Scientist: The target is an HTH tetR-type domain-containing protein from Enterobacterales.

Target sequence: MSQVQDCDTRKCRGRPKVFDREAALDKALTLFWTHGYEGTSLADLVAATGAKAPTLYAEFVNKEGLFRAAMERYVEKFSAWRDAALGDDKLAVSEAVEAYFRATAACFTERDSPGGCFFICTSSALSAASADIAAMLQEQHQSQEQVLKDFLCSRQQRGELGESVDIAALSRYLSCLLQGMSVRAREGAERADLESIIDTLMAMWPTLTGLCQAQR

Starting minibinder: GMSPEEIEREDREANEELLEIDDWSPSDGKSPLEGFREFLKKKGVSPEKREKLLRAFKRELEEAERRRRQ

The two are predicted to dock like this:
């Protein structure tokens, strides 16, 4: 009886009792990933999430806020486990790089996703009019390159890469390759195509570490 | 105040109006309510419609706050 007047189920139709923020973010992430920031309307988001527009506005403030939350959701769900290969001290440097790239190839070609990297694909779809979003994505690209750079610096400090290896140049090269893999995956490349790129990278690894030497 | 039926109608109308606008306010450091009010003014929403939308938005903000408290 104490529940009858607090929650009259005969009249509580329409709005769910609990807004599921994580489910809404997963739907929004898929839309932004597929159609880009500018190509995703509020109407699209309402339809996909099942939430009312005032609810989305109250929860996320604006489209940029929703995009930022979706971006953070992507990092939590997809980037952390890929990055874990770089922390495995039992792997040699080249083995850690290979594991990182092969995990990335698997992510980029996963059947239930639009293909490629959320950050790279969404950045490619932006016009100049979305400068704030572009800056946000550029920060993520720089952060990804920094992850590789920190890893390589750490292994160099441990003596596992030659002291003359230009870590900045090598990191930039690897990041460029990741971006290329993302574009190819988005355009329909299969996992085997991406893995053949990685095979070439690993065959060239001794040359890359010999050629990417700092001046002096 | 408002009956449950009046609240539901107001919430539905707010949703329909925001979908028609099909845009979001830019972030500018104002409180959520102040920012939303200025957004609606810039979009040319009449004062009467703005009041309805603000009431519905305030209800959503209060609900979001309740979710955060546990």
């Amino acid at each position: 009886m104490s529940q009858v007047q607090d929650c009259d189920t005969r009249k509580c139709r329409g709005r769910p009792k609990v807004f599921d923020r994580e489910a809404a973010l997963d739907k929004a992430l898929t839309l932004f990933w597929t159609h880009g920031y500018e190509g995703t309307s509020l109407a699209d988001l309402v339809a996909a999430t099942g939430a009312k527009a005032p609810t989305l506005y109250a929860e996320f403030v604006n489209k940029e806020g929703l995009f930022r939350a979706a971006m953070e959701r992507y990092v939590e769900k997809f980037s952390a486990w890929r990055d874990a290969a770089l922390g495995d001290d039992k792997l040699a440097v080249s083995e850690a790089v290979e594991a990182y790239f092969r995990a990335t190839a698997a992510c980029f070609t996963e059947r239930d996703s639009p293909g490629g990297c959320f950050f790279i694909c969404t950045s490619s779809a932006l016009s100049a009019a979305s400068a704030d979003i572009a800056a946000m994505l550029q920060e993520q690209h720089q952060s990804q390159e920094q992850v590789l750079k920190d890893f390589l610096c750490s292994r160099q400090q441990r003596g596992e890469l030659g002291e003359s290896v230009d870590i900045a140049a090598l990191s930039r090269y690897l990041s460029c390759l990741l971006q290329g893999m993302s574009v190819r995956a988005r355009e329909g490349a299969e996992r085997a195509d991406l893995e053949s790129i990685i095979d070439t990278l690993m065959a060239m690894w001794p040359t890359l570490t010999g050629l990417c030497q700092a001046q002096r | 105040g408002m009956s449950p039926e009046e609240i539901e109608r107001e919430d539905r109308e707010a949703n329909e109006e925001l979908l028609e606008i099909d845009d979001w306010s830019p972030s500018d450091g104002k409180s959520p309510l102040e920012g939303f009010r200025e957004f609606l003014k810039k979009k040319g929403v009449s004062p009467e419609k703005r009041e309805k939308l603000l009431r519905a938005f305030k209800r959503e903000l209060e609900e979001a706050e309740r979710r955060r408290r546990q």

Colleague: All the structures and binding effects we discuss are computed, and none is measured.

Scientist: The first round makes the binder replacements E60->Q and A64->F. What happens?

Colleague: The design ranks about the same, so the start remains the template. F64 reaches target F19, T55, A58 and E59, where alanine only grazed E59. But Q60 loses glutamate's hydrogen bond to target T55, the binder shifts, and its N15 lets go of target K52 and the A53 backbone. Gains and losses may cancel.

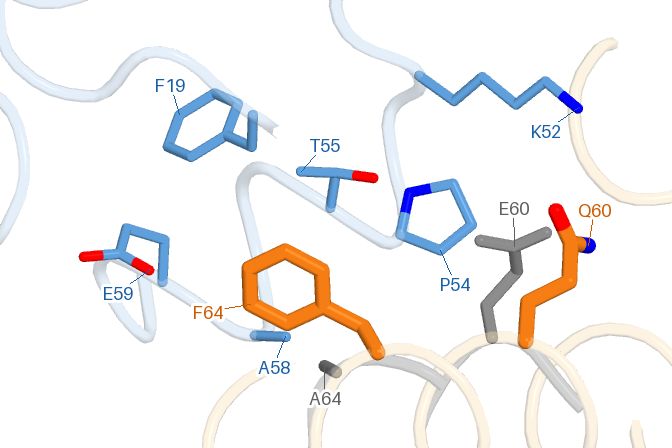
E60->Q and A64->F near target P54, T55, A58 and E59, with the old binder laid onto the new pose, old side chains gray, new ones orange and target residues blue. Throughout, dashed lines are the polar contacts of just the one model drawn; the description keeps to bonds found in a majority of the models.

Scientist: What about R12->E with E60->A?

Colleague: This pair outperforms the start in silico and becomes the template. In the binder's first helix, R12 had no lasting contact, whereas E12 forms a salt bridge with target K52. In the third helix, A60 gives up target T55 but still touches P54. Binder D23 and F39 also engage target Y57. The charge pairing could help, though neither replacement is isolated here.

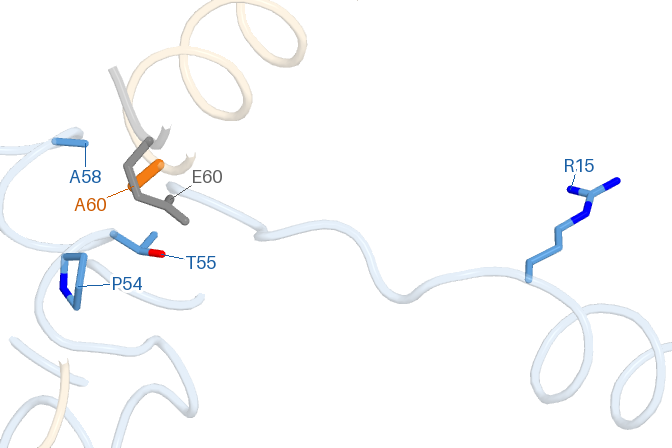
E60->A with target R15, P54, T55 and A58.

Scientist: And R67->A, further along the third helix?

Colleague: The modelled interaction gets weaker, so R67 stays. Arginine lies against target F19 and forms a salt bridge with E59, while alanine reaches neither. The site seems to reward a long side chain with a positive tip.

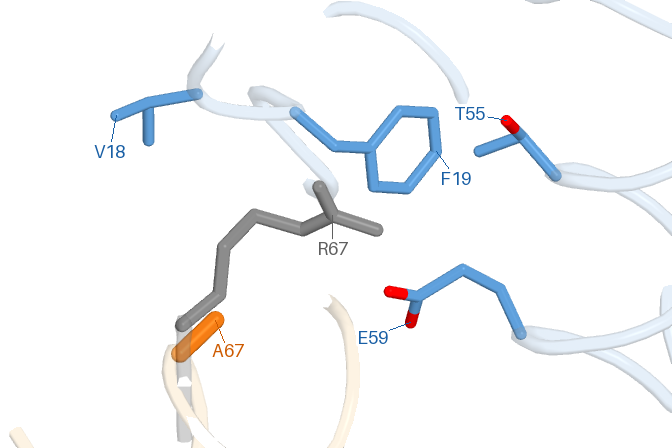
R67->A with target V18, F19, T55 and E59.

Scientist: Suppose the binder takes E12->R and N15->L.

Colleague: It ranks far worse, and both are dropped. The template's E12 pairs with target K52, while its N15 touches K52 and hydrogen-bonds to the A53 backbone. The variant cannot be placed reliably, so its contacts are unknown. Leucine's side chain cannot make that hydrogen bond, and the start had a defined interface with R12, so I suspect L15, without proof.

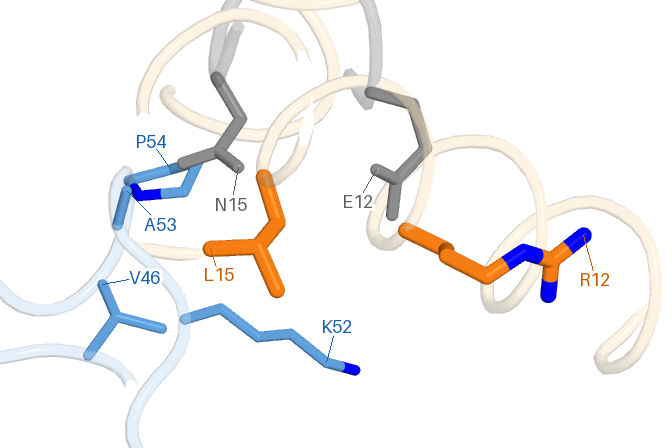
E12->R and N15->L with target V46, K52, A53 and P54.

Scientist: How does W24->F fare, in the loop after the first helix?

Colleague: The calculation favors it, and it joins the template. Phenylalanine keeps tryptophan's contacts with target L42, L45, L56, Y57, N62, K63 and L66, adding V61 and a backbone hydrogen bond with K63. Binder D22, P26 and D28 gain contacts too. The smaller ring probably lets the whole loop settle against this largely hydrophobic patch.

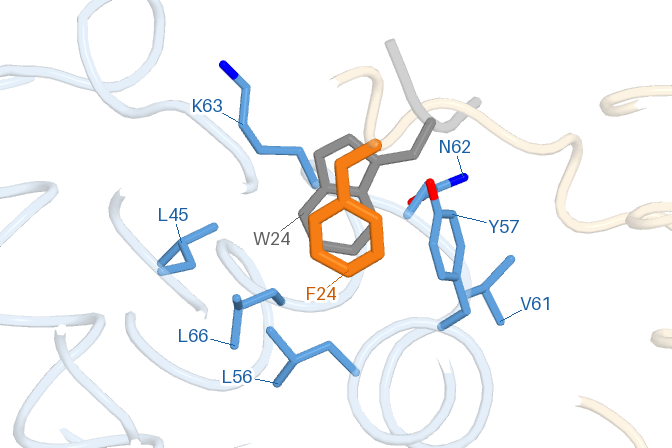
W24->F with target L45, L56, Y57, V61, N62, K63 and L66.

Scientist: Next, D22->E in that loop and F39->W in the second helix?

Colleague: That gives a better predicted binder, and both are carried forward. Their own contacts don't explain it: E22 loses aspartate's hydrogen bonds to the backbone of target L42 and A43, and both new residues only brush target Y57. The benefit may be indirect. Binder E8 gains a salt bridge with target K52, D11 also meets K52, and D23 now hydrogen-bonds to Y57 through its side chain instead of its backbone, although F24 leaves target L42 and L45.

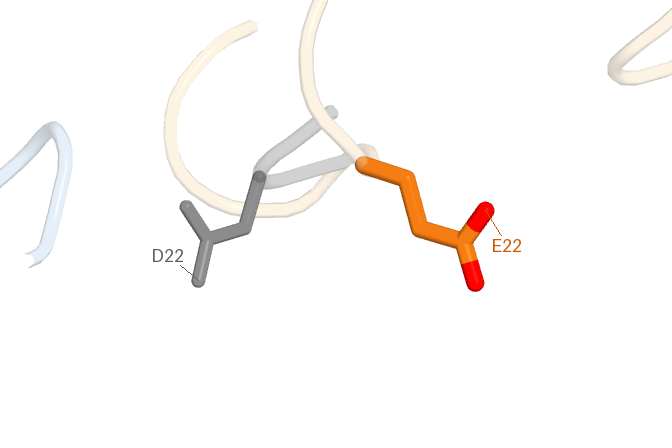
D22->E, with the old binder laid onto the new pose and no target residue near enough to draw.

Scientist: What do N15->S and W39->R do?

Colleague: They underperform in silico by a wide margin, leaving the template unchanged. S15 retains asparagine's contact with target K52 and its bond to the A53 backbone, and R39 skims target Y57 as tryptophan did. However, binder D23 and the F24 backbone lose their hydrogen bonds to Y57. Putting a charge in place of an aromatic ring might unsettle the nearby loop, but serine could also contribute.

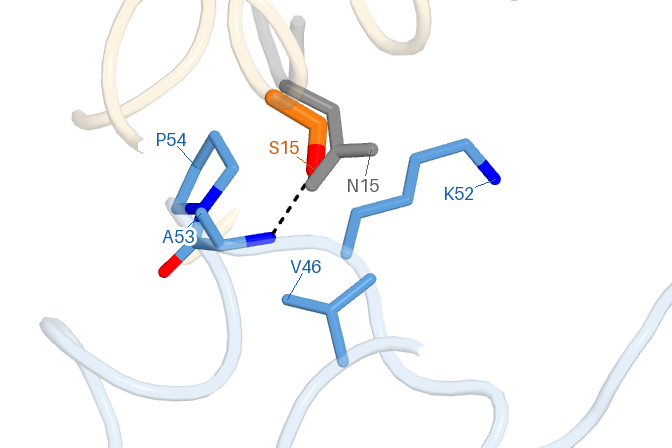
N15->S with target V46, K52, A53 and P54.

Scientist: And histidines in the binder, P26->H and A64->H?

Colleague: The pair is strongly disfavored by the calculation and is set aside. H64 trades alanine's contact with target A58 for a hydrogen bond to E59. H26 loses proline's contact with target V61 and hardly reaches N62. The binder moves, separating its D11 from target K52 and its D23 from Y57 and N62. The new bond apparently cannot offset those losses.

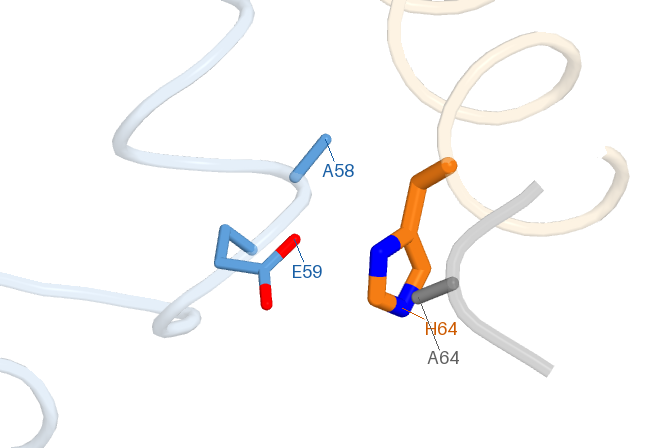
A64->H with target A58 and E59.

Scientist: What does A64->T do alone?

Colleague: The ranking is essentially unchanged, and the template keeps alanine. Threonine preserves the contact with target A58 and extends to E59. As with phenylalanine earlier, touching more of the target from here brings no evident predicted gain.

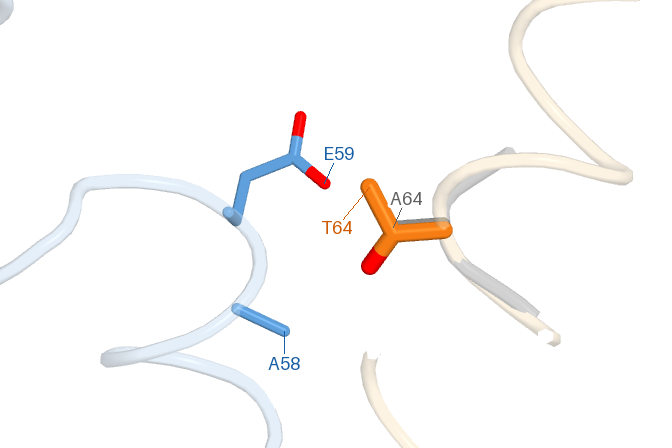
A64->T with target A58 and E59.

Scientist: How about shortening E12->D along with F24->L?

Colleague: The modelled interaction gets much weaker, so neither is kept. D12 forms a salt bridge with target K52, which E12 simply rests against in this template. Leucine still meets target Y57, but loses V61 and the backbone hydrogen bonds that F24 makes to Y57 and N62. Binder D11 and D23 lose contacts as well. An aromatic ring may be needed to seat the loop, though this round doesn't separate the replacements.

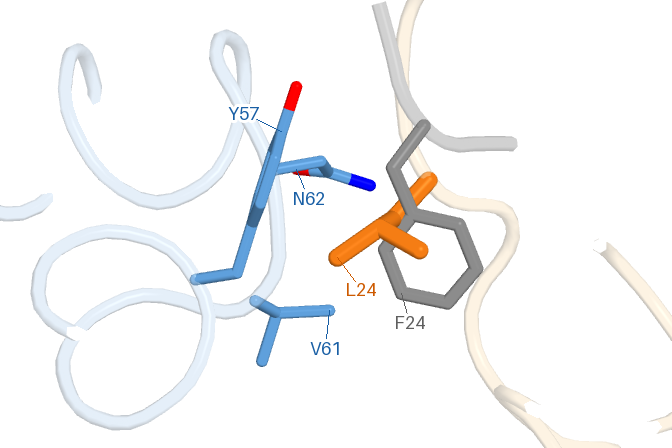
F24->L with target Y57, V61 and N62.

Scientist: What comes of D11->K with S25->F?

Colleague: A much poorer predicted binder, and the template stands. K11 loses aspartate's contact with target K52, plausibly through like-charge repulsion, and the salt bridge from binder E8 goes too. Serine only grazed target N62, whereas F25 lies against Y57. The loop's contacts rearrange, with F24 meeting target S41, L42 and L45 while D23 releases Y57 and N62. Either disturbance could be responsible.

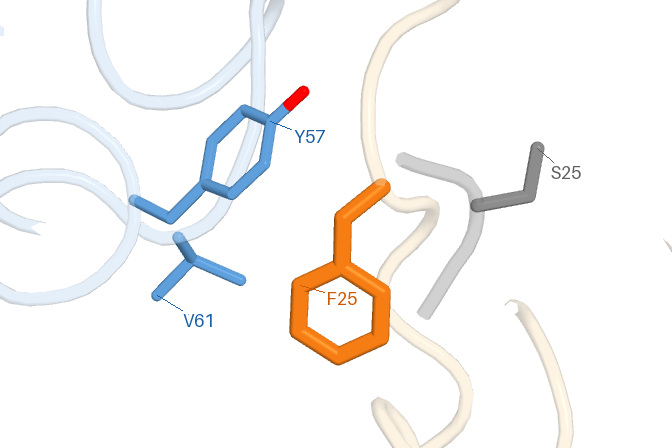
S25->F with target Y57 and V61, the old binder laid onto the new pose.

Scientist: And P26->D by itself?

Colleague: It ranks far worse, so proline stays. Like histidine, aspartate loses target V61 and only skims N62. Binder D23 gives up its hydrogen bonds to target Y57 and the K63 backbone, despite added contacts from binder F24 and W39. Proline probably supplies both a nonpolar surface for V61 and a rigid backbone that positions the loop.

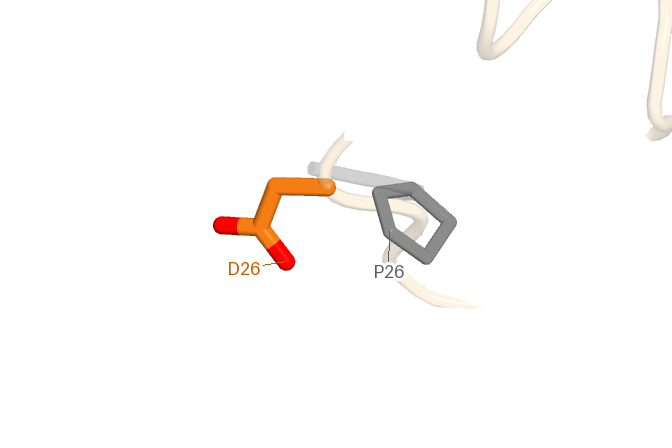
P26->D, with the old binder laid onto the new pose and no target residue within drawing range.

Scientist: What if the charge is reversed with E12->K?

Colleague: The calculation shows no real preference, and E12 remains. Lysine makes only glancing contact with target K52, where glutamate sat against it. So this template doesn't seem to need an acid at 12, perhaps because binder E8 and D11 already engage K52. That also cautions against crediting E12 alone for the earlier gain.

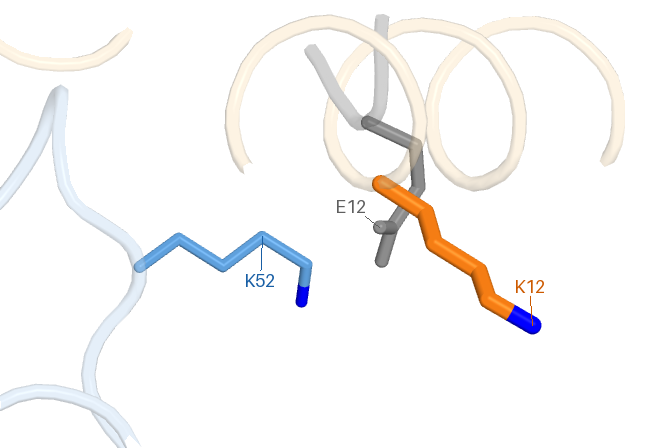
E12->K with target K52.

Scientist: In the binder's third helix, how do A56->E and F57->Y fare?

Colleague: They underperform in silico and are not adopted. Alanine scarcely reached target P54, while E56 touches it and forms a salt bridge with K52. The binder's Y57 keeps phenylalanine's contacts with target Y57 and A58 and adds P54. Yet binder E8 and D11 lose K52, and N15 loses its bond to the target A53 backbone. E56 may compete with the first helix for that lysine.

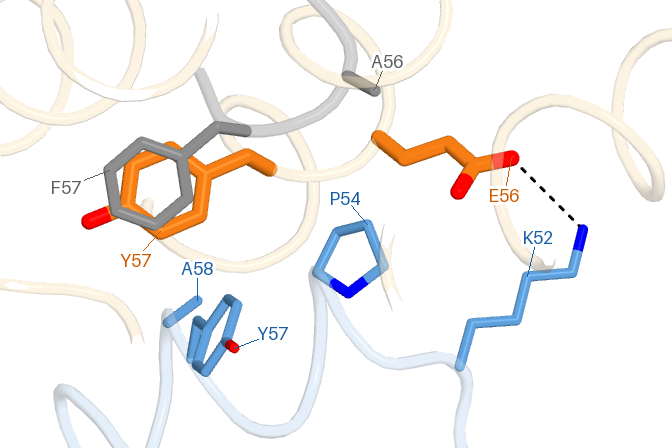
A56->E and F57->Y with target K52, P54, Y57 and A58.

Scientist: And F24->Y in the loop?

Colleague: It ranks level with the template, which retains phenylalanine. Tyrosine makes the same contacts with target Y57 and V61 and the same backbone hydrogen bonds to Y57 and N62. The shared six-membered ring seems to be what counts, with the hydroxyl simply tolerated.

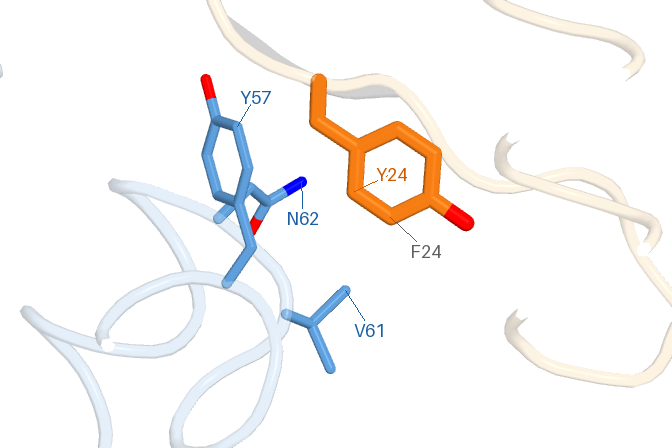
F24->Y with target Y57, V61 and N62.

Scientist: What about L18->M with R67->I?

Colleague: The calculation disfavors them, and both are discarded. In the first helix, methionine covers target A53, P54 and Y57 just as leucine does. Isoleucine loses arginine's salt bridge with target E59 and only brushes V18 and F19. That echoes R67->A, making position 67 the likelier cause.

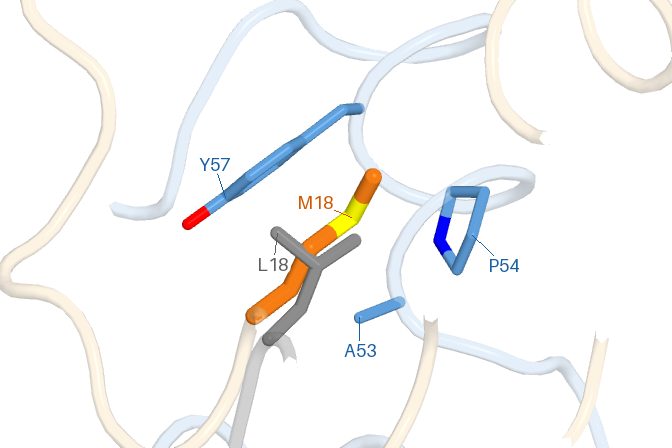
L18->M with target A53, P54 and Y57.

Scientist: Which design comes out best overall?

Colleague: The one carrying R12->E, D22->E, W24->F, F39->W and E60->A. It ranks far better than the start, with a confidently predicted interface.

Final sequence: GMSPEEIEREDEEANEELLEIEDFSPSDGKSPLEGFREWLKKKGVSPEKREKLLRAFKRALEEAERRRRQ

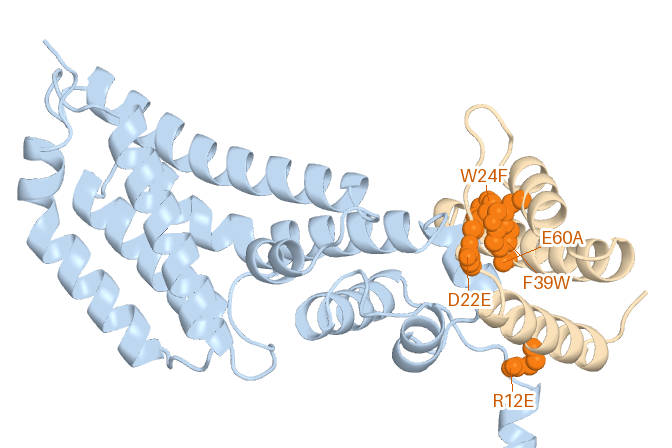
The final complex, with the target pale blue, the binder pale orange and side chains that differ from the start as orange spheres.

Scientist: So what does this target want from a binder?

Colleague: The predictions favor a first helix that brings acidic E8 and D11 to target K52, with N15 hydrogen-bonding to the A53 backbone. Hydrophobic binder residues L18, L19, F36, F57 and L61 together cover target L42, A43, A53, P54, Y57 and A58, though their individual importance is untested.

In the binder's loop, they favor phenylalanine or tyrosine at 24 and proline at 26 against target Y57 and V61, with D23 hydrogen-bonding to Y57 and the K63 backbone. In the third helix, they favor arginine at 67 for target F19 and E59. Binder position 12 tolerates either charge, and alanine suffices at 60 and 64.

The clearest things to avoid are aspartate at 26 and alanine at 67, and tryptophan is a poorer choice at 24. Paired replacements also caution against changing N15, or placing leucine at 24, a positive charge at 11 or 39, or an acid at 56. New contacts tend not to improve predicted binding when they come at the expense of the existing hold on target K52 and Y57.